Engineer: The target is ammonia monooxygenase from Gammaproteobacteria: MAKVEKLRGNSIKHETFIVECPGCKTLHQIWTTGPVKWSFNGDYERPTFSPSLFVNPDGSNPTVPKCHSFIRNGIWEFLSDCTHELAGQKVPMIEVE

The starting antibody Fv, numbered sequentially along each chain, is: VH: EVQLVESGGGLVQPKGSLKLSCAASGFWFRYFFMNWVRQAPGKGLEWVARIKDKQNGYVTYYADSVKDRFTISRDDSQSMLYLQMNNLKTEDTAMYYCVRIFKEYWGQGTSVTVSS VL: DIQMTQSPASLSASVGETVTITCRASGNINDNLAWFQQKQGKSPQLLVYNADILDDGVPSRFSGSGSGTQYSLKINSLQPEDFGSYYCQHDSNPSLTFGGGTKLEIK

This is the structural model for those sequences.
């Protein structure tokens, strides 16, 4: 089963993928084109995105945790500076419903 | 693949009621705003209603033509979207489509006919 | 809300011709415009989004252009499968706004 969805449509200005984060309990967007971008291995079942993802890095958005991670071969690798329950852990990515 | 399957259409008399359903699969339904769009026979497309996701408070919006008669709702645990239509009028006769934004996916539609 | 004025309402053309459909918004929509194709008895299908980005699987003979308030869909080398209706669409959040549609008939 796929673990990412590619977004397209109005309001999507750059090639964008979404993933469900089990730590933040929300979707994260990952851009593969544009001024800030990630590489993607093209594998929807075992995705790898590089470099690391850092959501809310300065804590300025109080509605979400800081989330610092790698996505490698379909596995979340959460770094210890995350502010959610999965800090420092490796967990499988969540499949598309 | 993303799938949206509408049901619950049919023939109903004016001032009657009908509830449409849309079964969603192939995406994380609970994180998406969902819409109903309709198309009267031989006419163009008309937006009917929107419901936001849980993080945005499930806020609802309606076209003026249906406001106070139609209610959009969702059940995220079942990946279902609904449209409760009350006090139906002949001008509500249309094909009704379930629509997701952020790559717009449309269902095949369900037909509603309101006639005496 | 933004209003979308689409023209022409109907259009007849021969296979191999190039046709252009236009959509005018009542205010600047910042390229936030999609084009849909609807064949008889079917639901609309996305062709172009963000004014000029072709959806995956859409033939390259389709192209979108425009900015601000004026947008166009061009079909080069028209094929028999291209007849049907075409709609432009803008998301004005919270509402979706559609052009009036263009019926493309093959002559």
């Amino acid at each position: 089963m796929a673990k990412v969805e590619k977004l397209r449509g109005n309001s999507i200005k750059h090639e964008t993928f979404i993933v469900e984060c089990p730590g933040c309990k929300t979707l994260h967007q990952i851009w593969t084109t544009g001024p800030v971008k990630w590489s993607f291995n093209g594998d929807y079942e075992r995705p790898t995105f590089s470099p690391s993802l850092f959501v809310n890095p300065d804590g300025s958005n109080p509605t979400v945790p800081k989330c610092h991670s790698f996505i490698r071969n379909g596995i979340w690798e959460f770094l210890s500076d995350c502010t959610h329950e999965l800090a420092g852990q490796k967990v499988p990515m969540i499949e598309v419903e | 693949e993303v799938q949206l399957v509408e049901s619950g259409g049919g023939l109903v008399q004016p001032k009657g009621s009908l509830k449409l359903s849309c079964a969603a699969s192939g995406f994380w339904f609970r994180y998406f705003f969902m819409n109903w769009v309709r198309q009267a026979p031989g006419k163009g497309l008309e937006w009917v209603a929107r419901i936001k996701d849980k993080q945005n408070g499930y806020v609802t919006y309606y076209a003026d033509s249906v406001k106070d008669r139609f209610t959009i709702s969702r059940d995220d645990s079942q990946s279902m979207l609904y449209l409760q239509m009350n006090n139906l009028k002949t001008e509500d006769t249309a094909m009704y489509y379930c629509v997701r934004i952020f790559k717009e996916y449309w269902g095949q539609g369900t037909s509603v006919t309101v006639s005496s | 809300d933004i209003q979308m004025t689409q023209s022409p309402a109907s259009l007849s053309a021969s296979v191999g011709e190039t046709v252009t459909i236009t959509c005018r918004a009542s205010g600047n929509i910042n390229d936030n415009l999609a084009w849909f194709q609807q064949k008889q008895g079917k639901s609309p299908q996305l062709l172009v989004y963000n004014a000029d980005i072709l959806d995956d699987g859409v033939p390259s003979r389709f192209s979108g252009s425009g900015s601000g308030t004026q947008y166009s869909l061009k079909i080069n080398s028209l094929q028999p499968e291209d007849f049907g209706s075409y709609y432009c669409q803008h998301d004005s959040n919270p509402s979706l706004t559609f052009g009036g549609g263009t019926k493309l008939e093959i002559k």

Analyst: Every structure and binding effect here is a computed estimate, not a measurement.

Engineer: The first trial is heavy Phe102→Tyr, in CDR-H3, where the phenylalanine rests against target Ile12. Is predicted binding lower or higher afterwards?

Analyst: Higher, in the prediction, so this becomes the baseline. Tyrosine keeps an aromatic ring against target Ile12. Its hydroxyl finds no evident partner, so the contacts leave the gain unexplained.

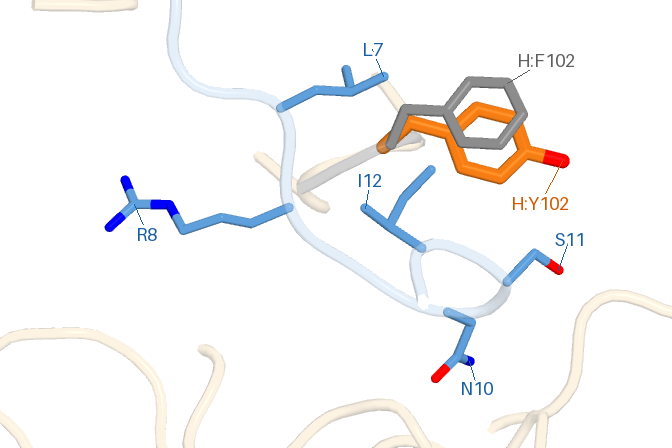
Heavy Phe102→Tyr near target Leu7, Asn10 and Ile12, with the old side chain gray, the new one orange and target residues blue. Only one of the repeated predictions is pictured each time, with dashes for its possible hydrogen bonds; some don't hold up in repeat predictions, and the text doesn't count them.

Engineer: What verdict would you give heavy Arg30→Pro and Arg100→Tyr with light Asn30→His and Tyr49→Pro? The arginines pair with target Glu20 and Glu5 respectively, the asparagine grazes target Lys13, and the framework tyrosine lies against target Arg8 and Gly9.

Analyst: Unfavourable; predicted binding falls sharply. No reliable pose emerges to show new contacts. Removing two salt-bridging charges could contribute, as could prolines straining the backbone.

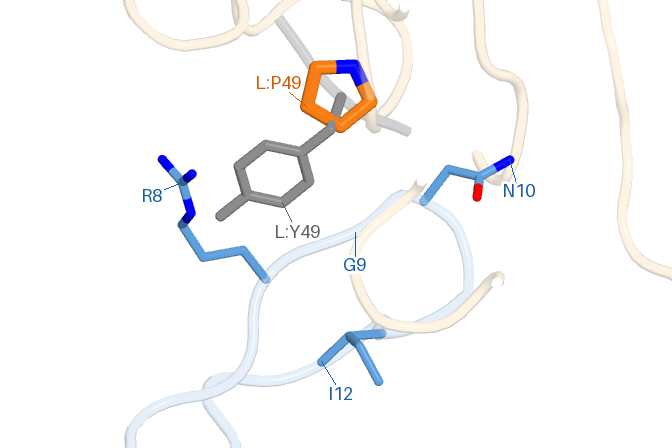
Light Tyr49→Pro beside target Arg8, Gly9 and Asn10.

Engineer: Suppose someone swaps in heavy Phe27→Asn, Arg100→Thr and Tyr102→Asn with light Asp56→Tyr. On the target, the phenylalanine brushes Glu5, Val96 and Glu97, the arginine pairs with Glu5, the tyrosine meets Ile12, and the aspartate pairs with Arg8. Is that an upgrade?

Analyst: No, a large predicted downgrade, with the antibody's placement uncertain. Giving up two charge pairs and two rings together probably removes too much support.

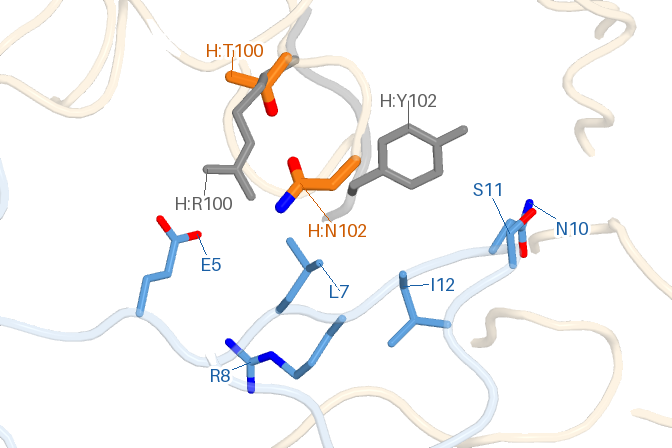
Heavy Tyr102→Asn and Arg100→Thr, laid onto the baseline pose near target Glu5 and Ile12.

Engineer: Would heavy Tyr102→Met and Tyr105→Arg with light Asp56→Pro be predicted to bind less well than the baseline? The first tyrosine contacts target Ile12, while the second skims target Arg8, the aspartate's salt-bridge partner.

Analyst: Yes, it is expected to bind far less well. There is no dependable pose, but adding a positive charge and removing a negative one near target Arg8 plausibly causes repulsion.

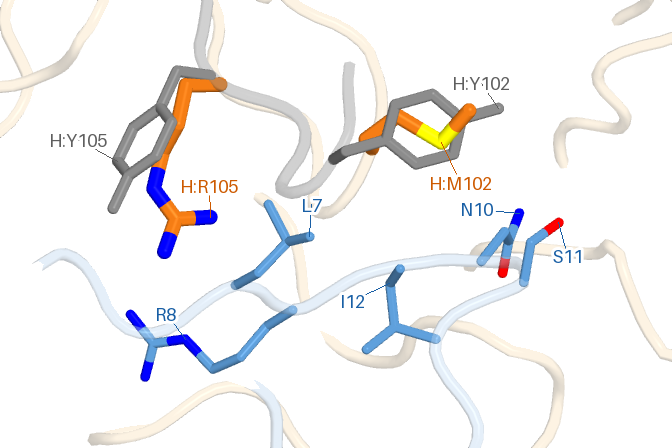
Heavy Tyr102→Met and Tyr105→Arg, laid onto the baseline pose near target Arg8 and Ile12.

Engineer: Is computed binding lower or higher after heavy Trp28→Phe, Gln55→Asn and Tyr102→Phe with light Asn32→Leu? The tryptophan covers a target patch including Ile18, Leu27 and Val96, hydrogen-bonding to Glu20 and the Glu95 backbone. The tyrosine meets target Ile12, the glutamine grazes target Thr26, and the asparagine brushes target Asn10, Ser11 and Lys13.

Analyst: Much lower, as modelled. Heavy Phe28 covers less and loses both hydrogen bonds, a likely cost. Heavy Phe102 moves to target Leu7, light Leu32 has no stable partner, and light Asn50 loses its bonds to target Asn10 and Ser11.

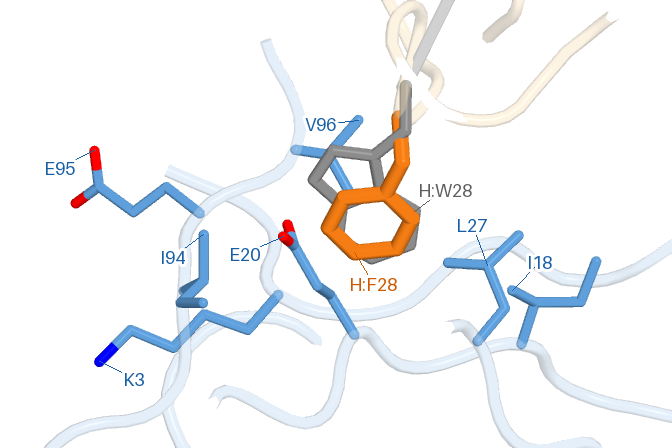
Heavy Trp28→Phe among target Ile18, Glu20, Leu27 and Val96.

Engineer: What is your verdict on heavy Phe27→Arg, Arg30→Gly and Tyr31→Phe with light Tyr49→Phe? Heavy Phe27 only skims the target. Heavy Arg30 and Tyr31 engage target Glu20, the latter also lying on target Thr26 and Leu27, and light Tyr49 covers target Arg8 and Gly9.

Analyst: Unfavourable; computed binding drops steeply. The pose shifts, with heavy Arg27 taking over target Glu20 and heavy Phe31 meeting target Ile18, Leu27 and Gln29. Light Phe49 keeps its packing, but heavy Trp28 leaves target Ile18 and Val19. The replacement salt bridge apparently cannot compensate for the rearranged CDR-H1.

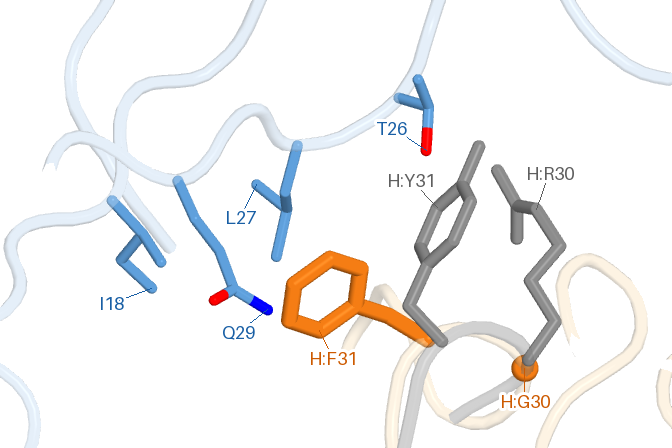
Heavy Tyr31→Phe and Arg30→Gly near target Ile18, Leu27 and Gln29, with the old binder laid onto the new pose.

Engineer: Would heavy Tyr105→Asn with light Ala34→Val and Tyr49→Leu be an upgrade? The first two just reach target Arg8 and Asn10 respectively, and light Tyr49 rests on target Arg8 and Gly9.

Analyst: No, a severe downgrade is predicted, without a trustworthy pose. Branched leucine may fit poorly where a flat ring lies along the target loop, and valine may crowd its surroundings.

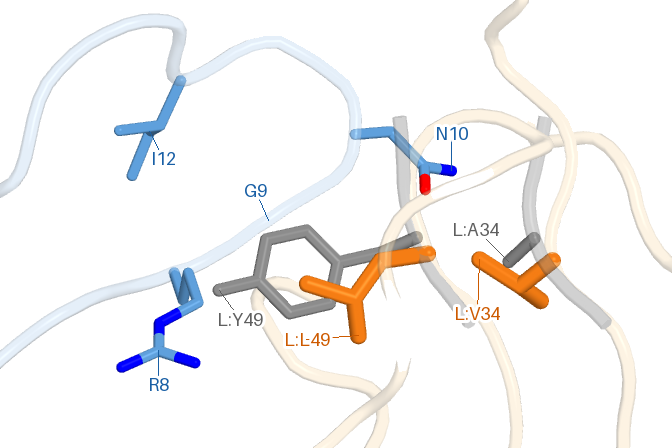
Light Tyr49→Leu and Ala34→Val beside target Arg8, Gly9 and Asn10.

Engineer: Would heavy Phe32→Ile, Arg100→His and Lys103→Gln with light Asp55→Tyr be expected to bind less well than the baseline? The phenylalanine touches target Ile18 and the arginine pairs with target Glu5. The lysine shares a backbone hydrogen bond with target Arg8, which also pairs with the aspartate.

Analyst: Yes, far less well by prediction, and the pose is unresolved. Any relief from removing lysine's charge beside target Arg8 seems outweighed by losing the ring and salt bridges.

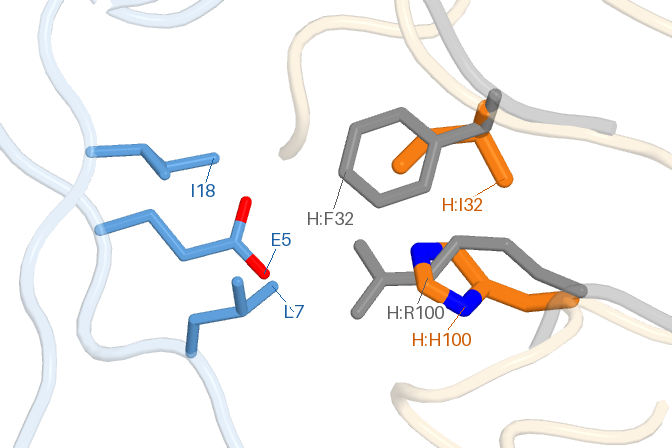
Heavy Phe32→Ile and Arg100→His, laid onto the baseline pose near target Glu5, Leu7 and Ile18.

Engineer: Is modelled binding lower or higher after heavy Phe32→Arg alone, replacing the CDR-H1 ring against target Ile18?

Analyst: Predicted binding is much lower, with no convincing pose. This substitution stands alone, so the position clearly matters. A charged side chain probably suits this hydrophobic spot poorly, since burying it means stripping away water.

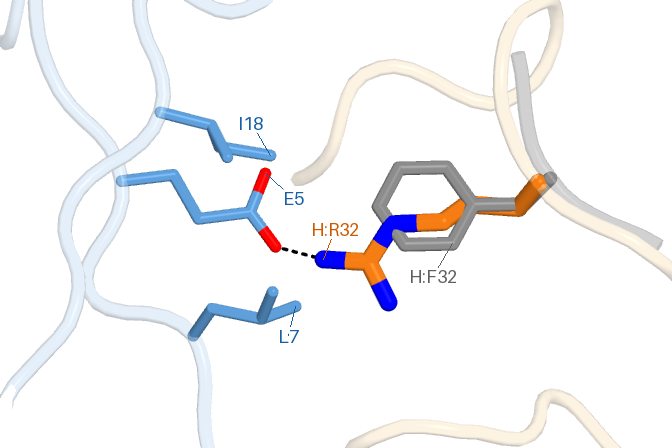
Heavy Phe32→Arg near target Glu5, Leu7 and Ile18.

Engineer: How would you judge heavy Gly57→Asn and Lys103→Leu with light Asn30→Asp? The glycine has no regular target contact, and the asparagine grazes target Lys13. The lysine lies against target Arg8, bonded backbone to backbone despite their like charges.

Analyst: Favourable; predicted binding rises greatly, and all three enter the baseline. None of the new residues holds a steady contact. However, heavy Tyr105 now hydrogen-bonds to target Arg8, and heavy Glu104 settles against that arginine, though close to like-charged target Glu5. Easing repulsion around the arginine is a plausible reason, but no substitution is isolated.

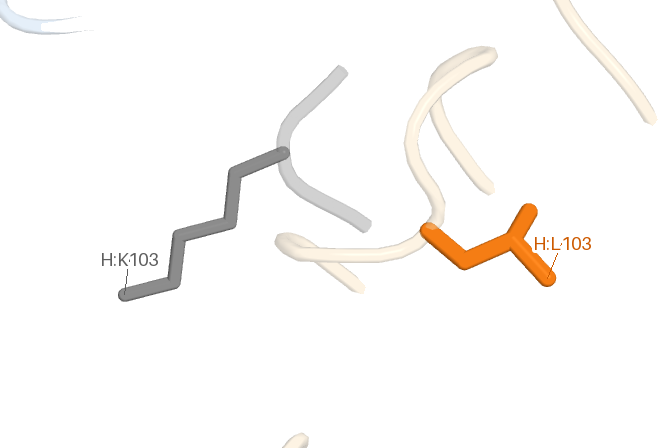
Heavy Lys103→Leu, with the old binder laid onto the new pose and no target residue near enough to draw.

Engineer: Suppose heavy Trp28→Phe goes in by itself. The tryptophan spans target Lys3, Ile18 to Glu20, Leu27 and Glu95 to Glu97, with hydrogen bonds to Glu20 and the Glu95 backbone. Is that an upgrade?

Analyst: No, a major downgrade in modelled binding. Phenylalanine reaches only target Glu20, Leu27 and Val96, and the hydrogen bonds vanish. Aromatic character alone seems insufficient, since tryptophan also supplies a broader face and a ring NH donor.

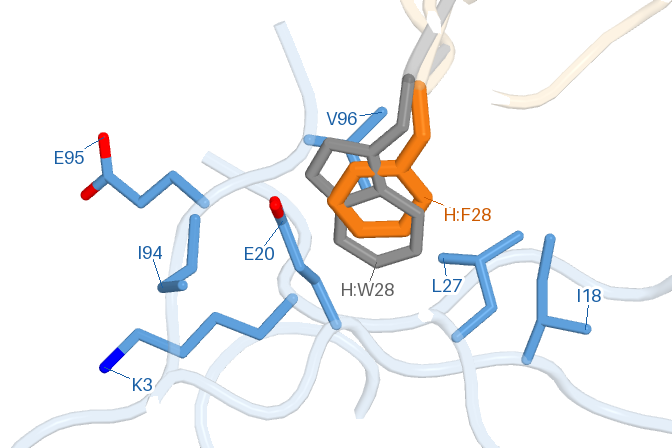
Heavy Trp28→Phe among target Ile18, Glu20, Leu27, Glu95 and Val96.

Engineer: Would heavy Phe33→Trp and Ile101→Gln with light Asn93→Asp and Pro94→Thr be expected to bind less well than the baseline? These sit in CDR-H1, CDR-H3 and CDR-L3, and none consistently touches the target.

Analyst: No, it is predicted to bind better, and all four join the baseline. The new residues also lack steady target contacts, while heavy Glu104 eases away from target Glu5 and Arg8. Altered loop shape or less repulsion between the glutamates might help, but no direct contact explains the gain.

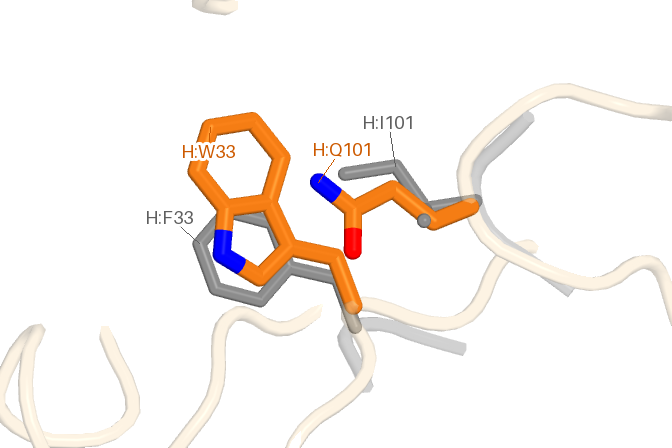
Heavy Phe33→Trp and Ile101→Gln, with no target residue close enough to show.

Engineer: Is computed binding lower or higher after heavy Phe29→Pro, Tyr102→Gly and Tyr105→Leu with light Asn50→Asp? In that order, the old residues brush target Glu97, rest on target Ile12, bond to target Arg8, and hydrogen-bond along target Asn10 to Ile12.

Analyst: Far lower in the prediction, with no settled pose. Aspartate lacks asparagine's side-chain donor, leucine lacks tyrosine's hydroxyl, and glycine offers no ring, so the hold on this target loop probably weakens in several places.

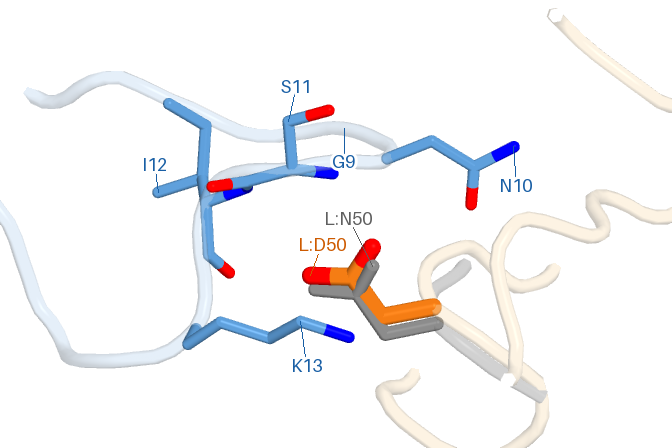
Light Asn50→Asp, laid onto the baseline pose beside target Asn10, Ser11 and Ile12.

Engineer: What verdict goes to heavy Phe32→Leu, Gln101→Thr and Tyr102→His with light Ser95→Pro? The phenylalanine contacts target Leu7 and Ile18, the tyrosine meets target Ile12, and the others have no stable target partner.

Analyst: Unfavourable; expected binding goes down. Heavy Leu32 merely grazes target Leu27, while heavy His102 trades target Ile12 for Gly9 and a bond to the Asn10 backbone. Lost hydrophobic packing may outweigh the new polar contacts.

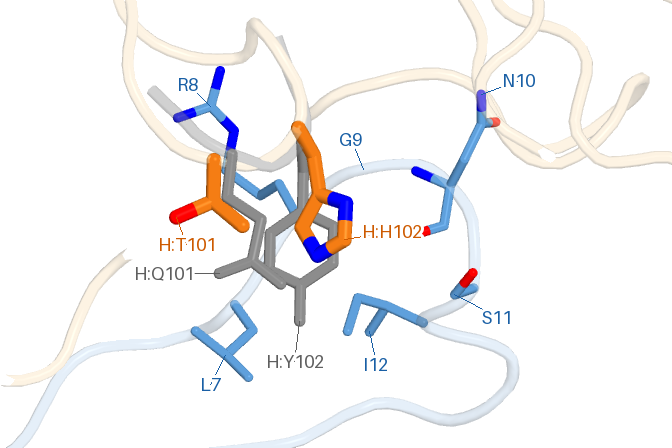
Heavy Tyr102→His and Gln101→Thr near target Gly9, Asn10 and Ile12.

Engineer: Is swapping in heavy Tyr31→His, Arg100→Lys and Tyr102→Asp with light Asp55→Gln an upgrade? Heavy Tyr31 bonds to target Glu20 and the Lys25 backbone while covering target Thr26 and Leu27. The others engage target Glu5, Ile12 and Arg8 respectively.

Analyst: No, a large computed downgrade. Heavy Lys100 preserves its salt bridge, but heavy His31 keeps only target Leu27, heavy Asp102 turns to target Gly9 and Ser11, and light Gln55 touches target Arg8 without a charge pair. Those losses probably add up.

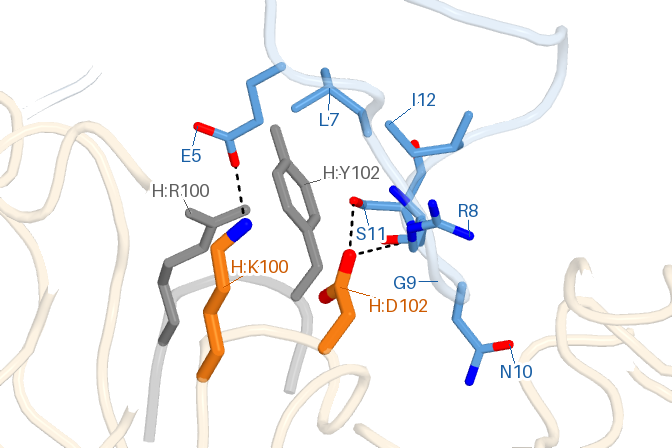
Heavy Tyr102→Asp and Arg100→Lys near target Glu5, Gly9, Ser11 and Ile12.

Engineer: Would heavy Tyr105→Glu with light Asp31→Thr and Asp55→Ser be predicted to bind less well than the baseline? Target Arg8 has a hydrogen bond with the tyrosine and a salt bridge with light Asp55. Light Asp31 makes no lasting contact.

Analyst: Yes, much less well, as modelled. Heavy Glu105 now pairs with target Arg8, light Ser55 hydrogen-bonds to it, and light Thr31 skims target Lys13. These reasonable-looking contacts do not explain the drop, though the placement of the negative charge may matter.

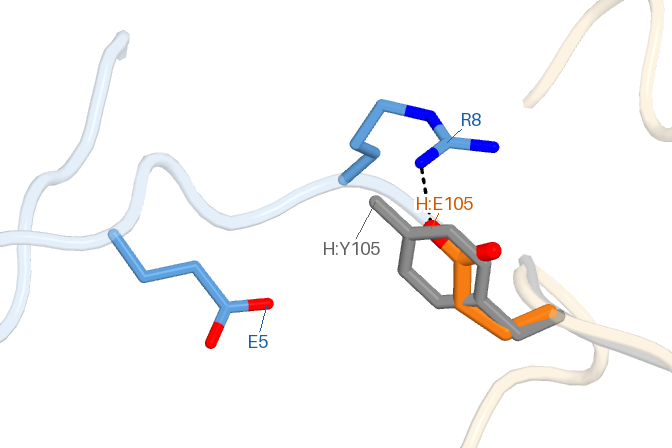
Heavy Tyr105→Glu near target Glu5 and Arg8.

Engineer: Is predicted binding lower or higher after heavy Phe27→Ile and Phe32→Gly with light Ile53→Tyr and Asp55→Glu? On the target, the first brushes Glu5, Val96 and Glu97, the second covers Leu7 and Ile18, the third grazes Ile12, and the fourth pairs with Arg8.

Analyst: Modelled binding is far lower. Heavy Ile27 meets target Glu5, light Tyr53 bonds to the target Lys13 backbone, and light Glu55 retains the salt bridge. But heavy Gly32 loses contact, and heavy Trp28 gives up its bonds to target Glu20 and Glu95 for others. Removing nearby rings may unseat the tryptophan.

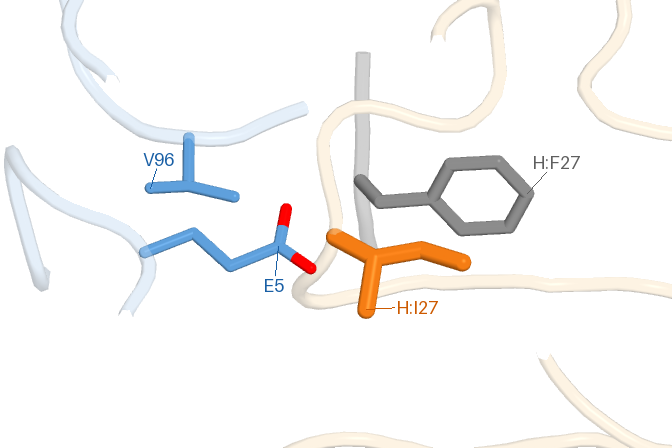
Heavy Phe27→Ile near target Glu5 and Val96.

Engineer: What is the verdict on heavy Phe27→Leu and Glu104→Lys with light Tyr49→Asp and Asp56→Glu? On the target, the phenylalanine has those same glancing contacts, the glutamate just reaches Arg8, the tyrosine lies along Arg8 to Asn10, and the aspartate pairs with Lys6.

Analyst: Unfavourable; predicted binding falls a long way. Heavy Leu27 changes little, and light Glu56 pairs with both target Lys6 and Arg8. However, heavy Lys104 brings positive charge beside that arginine, heavy Tyr105 loses its bond to it, and light Asp49 touches only target Gly9. Repulsion and reduced packing are likely contributors.

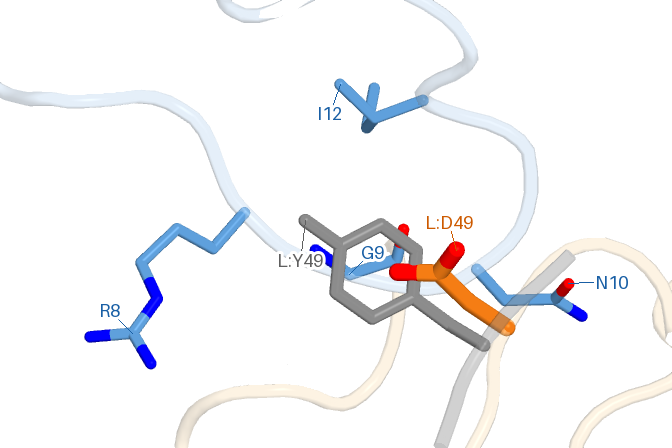
Light Tyr49→Asp beside target Arg8, Gly9 and Asn10.

Engineer: Which design comes out best overall?

Analyst: It carries heavy Phe33→Trp, Gly57→Asn, Ile101→Gln, Phe102→Tyr and Lys103→Leu with light Asn30→Asp, Asn93→Asp and Pro94→Thr. It is predicted to bind far better than the start, with a confidently modelled interface: VH: EVQLVESGGGLVQPKGSLKLSCAASGFWFRYFWMNWVRQAPGKGLEWVARIKDKQNNYVTYYADSVKDRFTISRDDSQSMLYLQMNNLKTEDTAMYYCVRQYLEYWGQGTSVTVSS VL: DIQMTQSPASLSASVGETVTITCRASGNIDDNLAWFQQKQGKSPQLLVYNADILDDGVPSRFSGSGSGTQYSLKINSLQPEDFGSYYCQHDSDTSLTFGGGTKLEIK

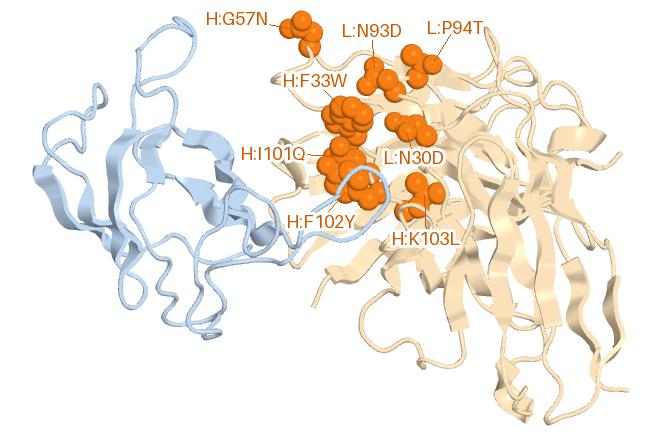
The whole final complex, with the target pale blue, the binder pale orange and side chains that differ from the start as orange spheres.

Engineer: What does this target want from a binder?

Analyst: The predictions favour an aromatic CDR-H1 over target Ile18, Glu20 and Leu27. Single substitutions support tryptophan over phenylalanine at heavy 28, phenylalanine over arginine at heavy 32 and, in CDR-H3, tyrosine over phenylalanine at heavy 102, against target Ile12.

The remaining preferences come from grouped substitutions and are less certain. The predictions favour heavy Tyr31 and Arg30 at target Glu20, and a positive charge at heavy 100 facing target Glu5. Along the target loop from Lys6 to Ile12, they favour a flat ring at light 49, an amide at light 50, acids at light 55 and 56, and tyrosine at heavy 105.

They disfavour shrinking the central rings, charging the hydrophobic contacts, and placing positive side chains at heavy 103 to 105 near target Arg8. New polar contacts generally do not recover the predicted binding lost along with that packing.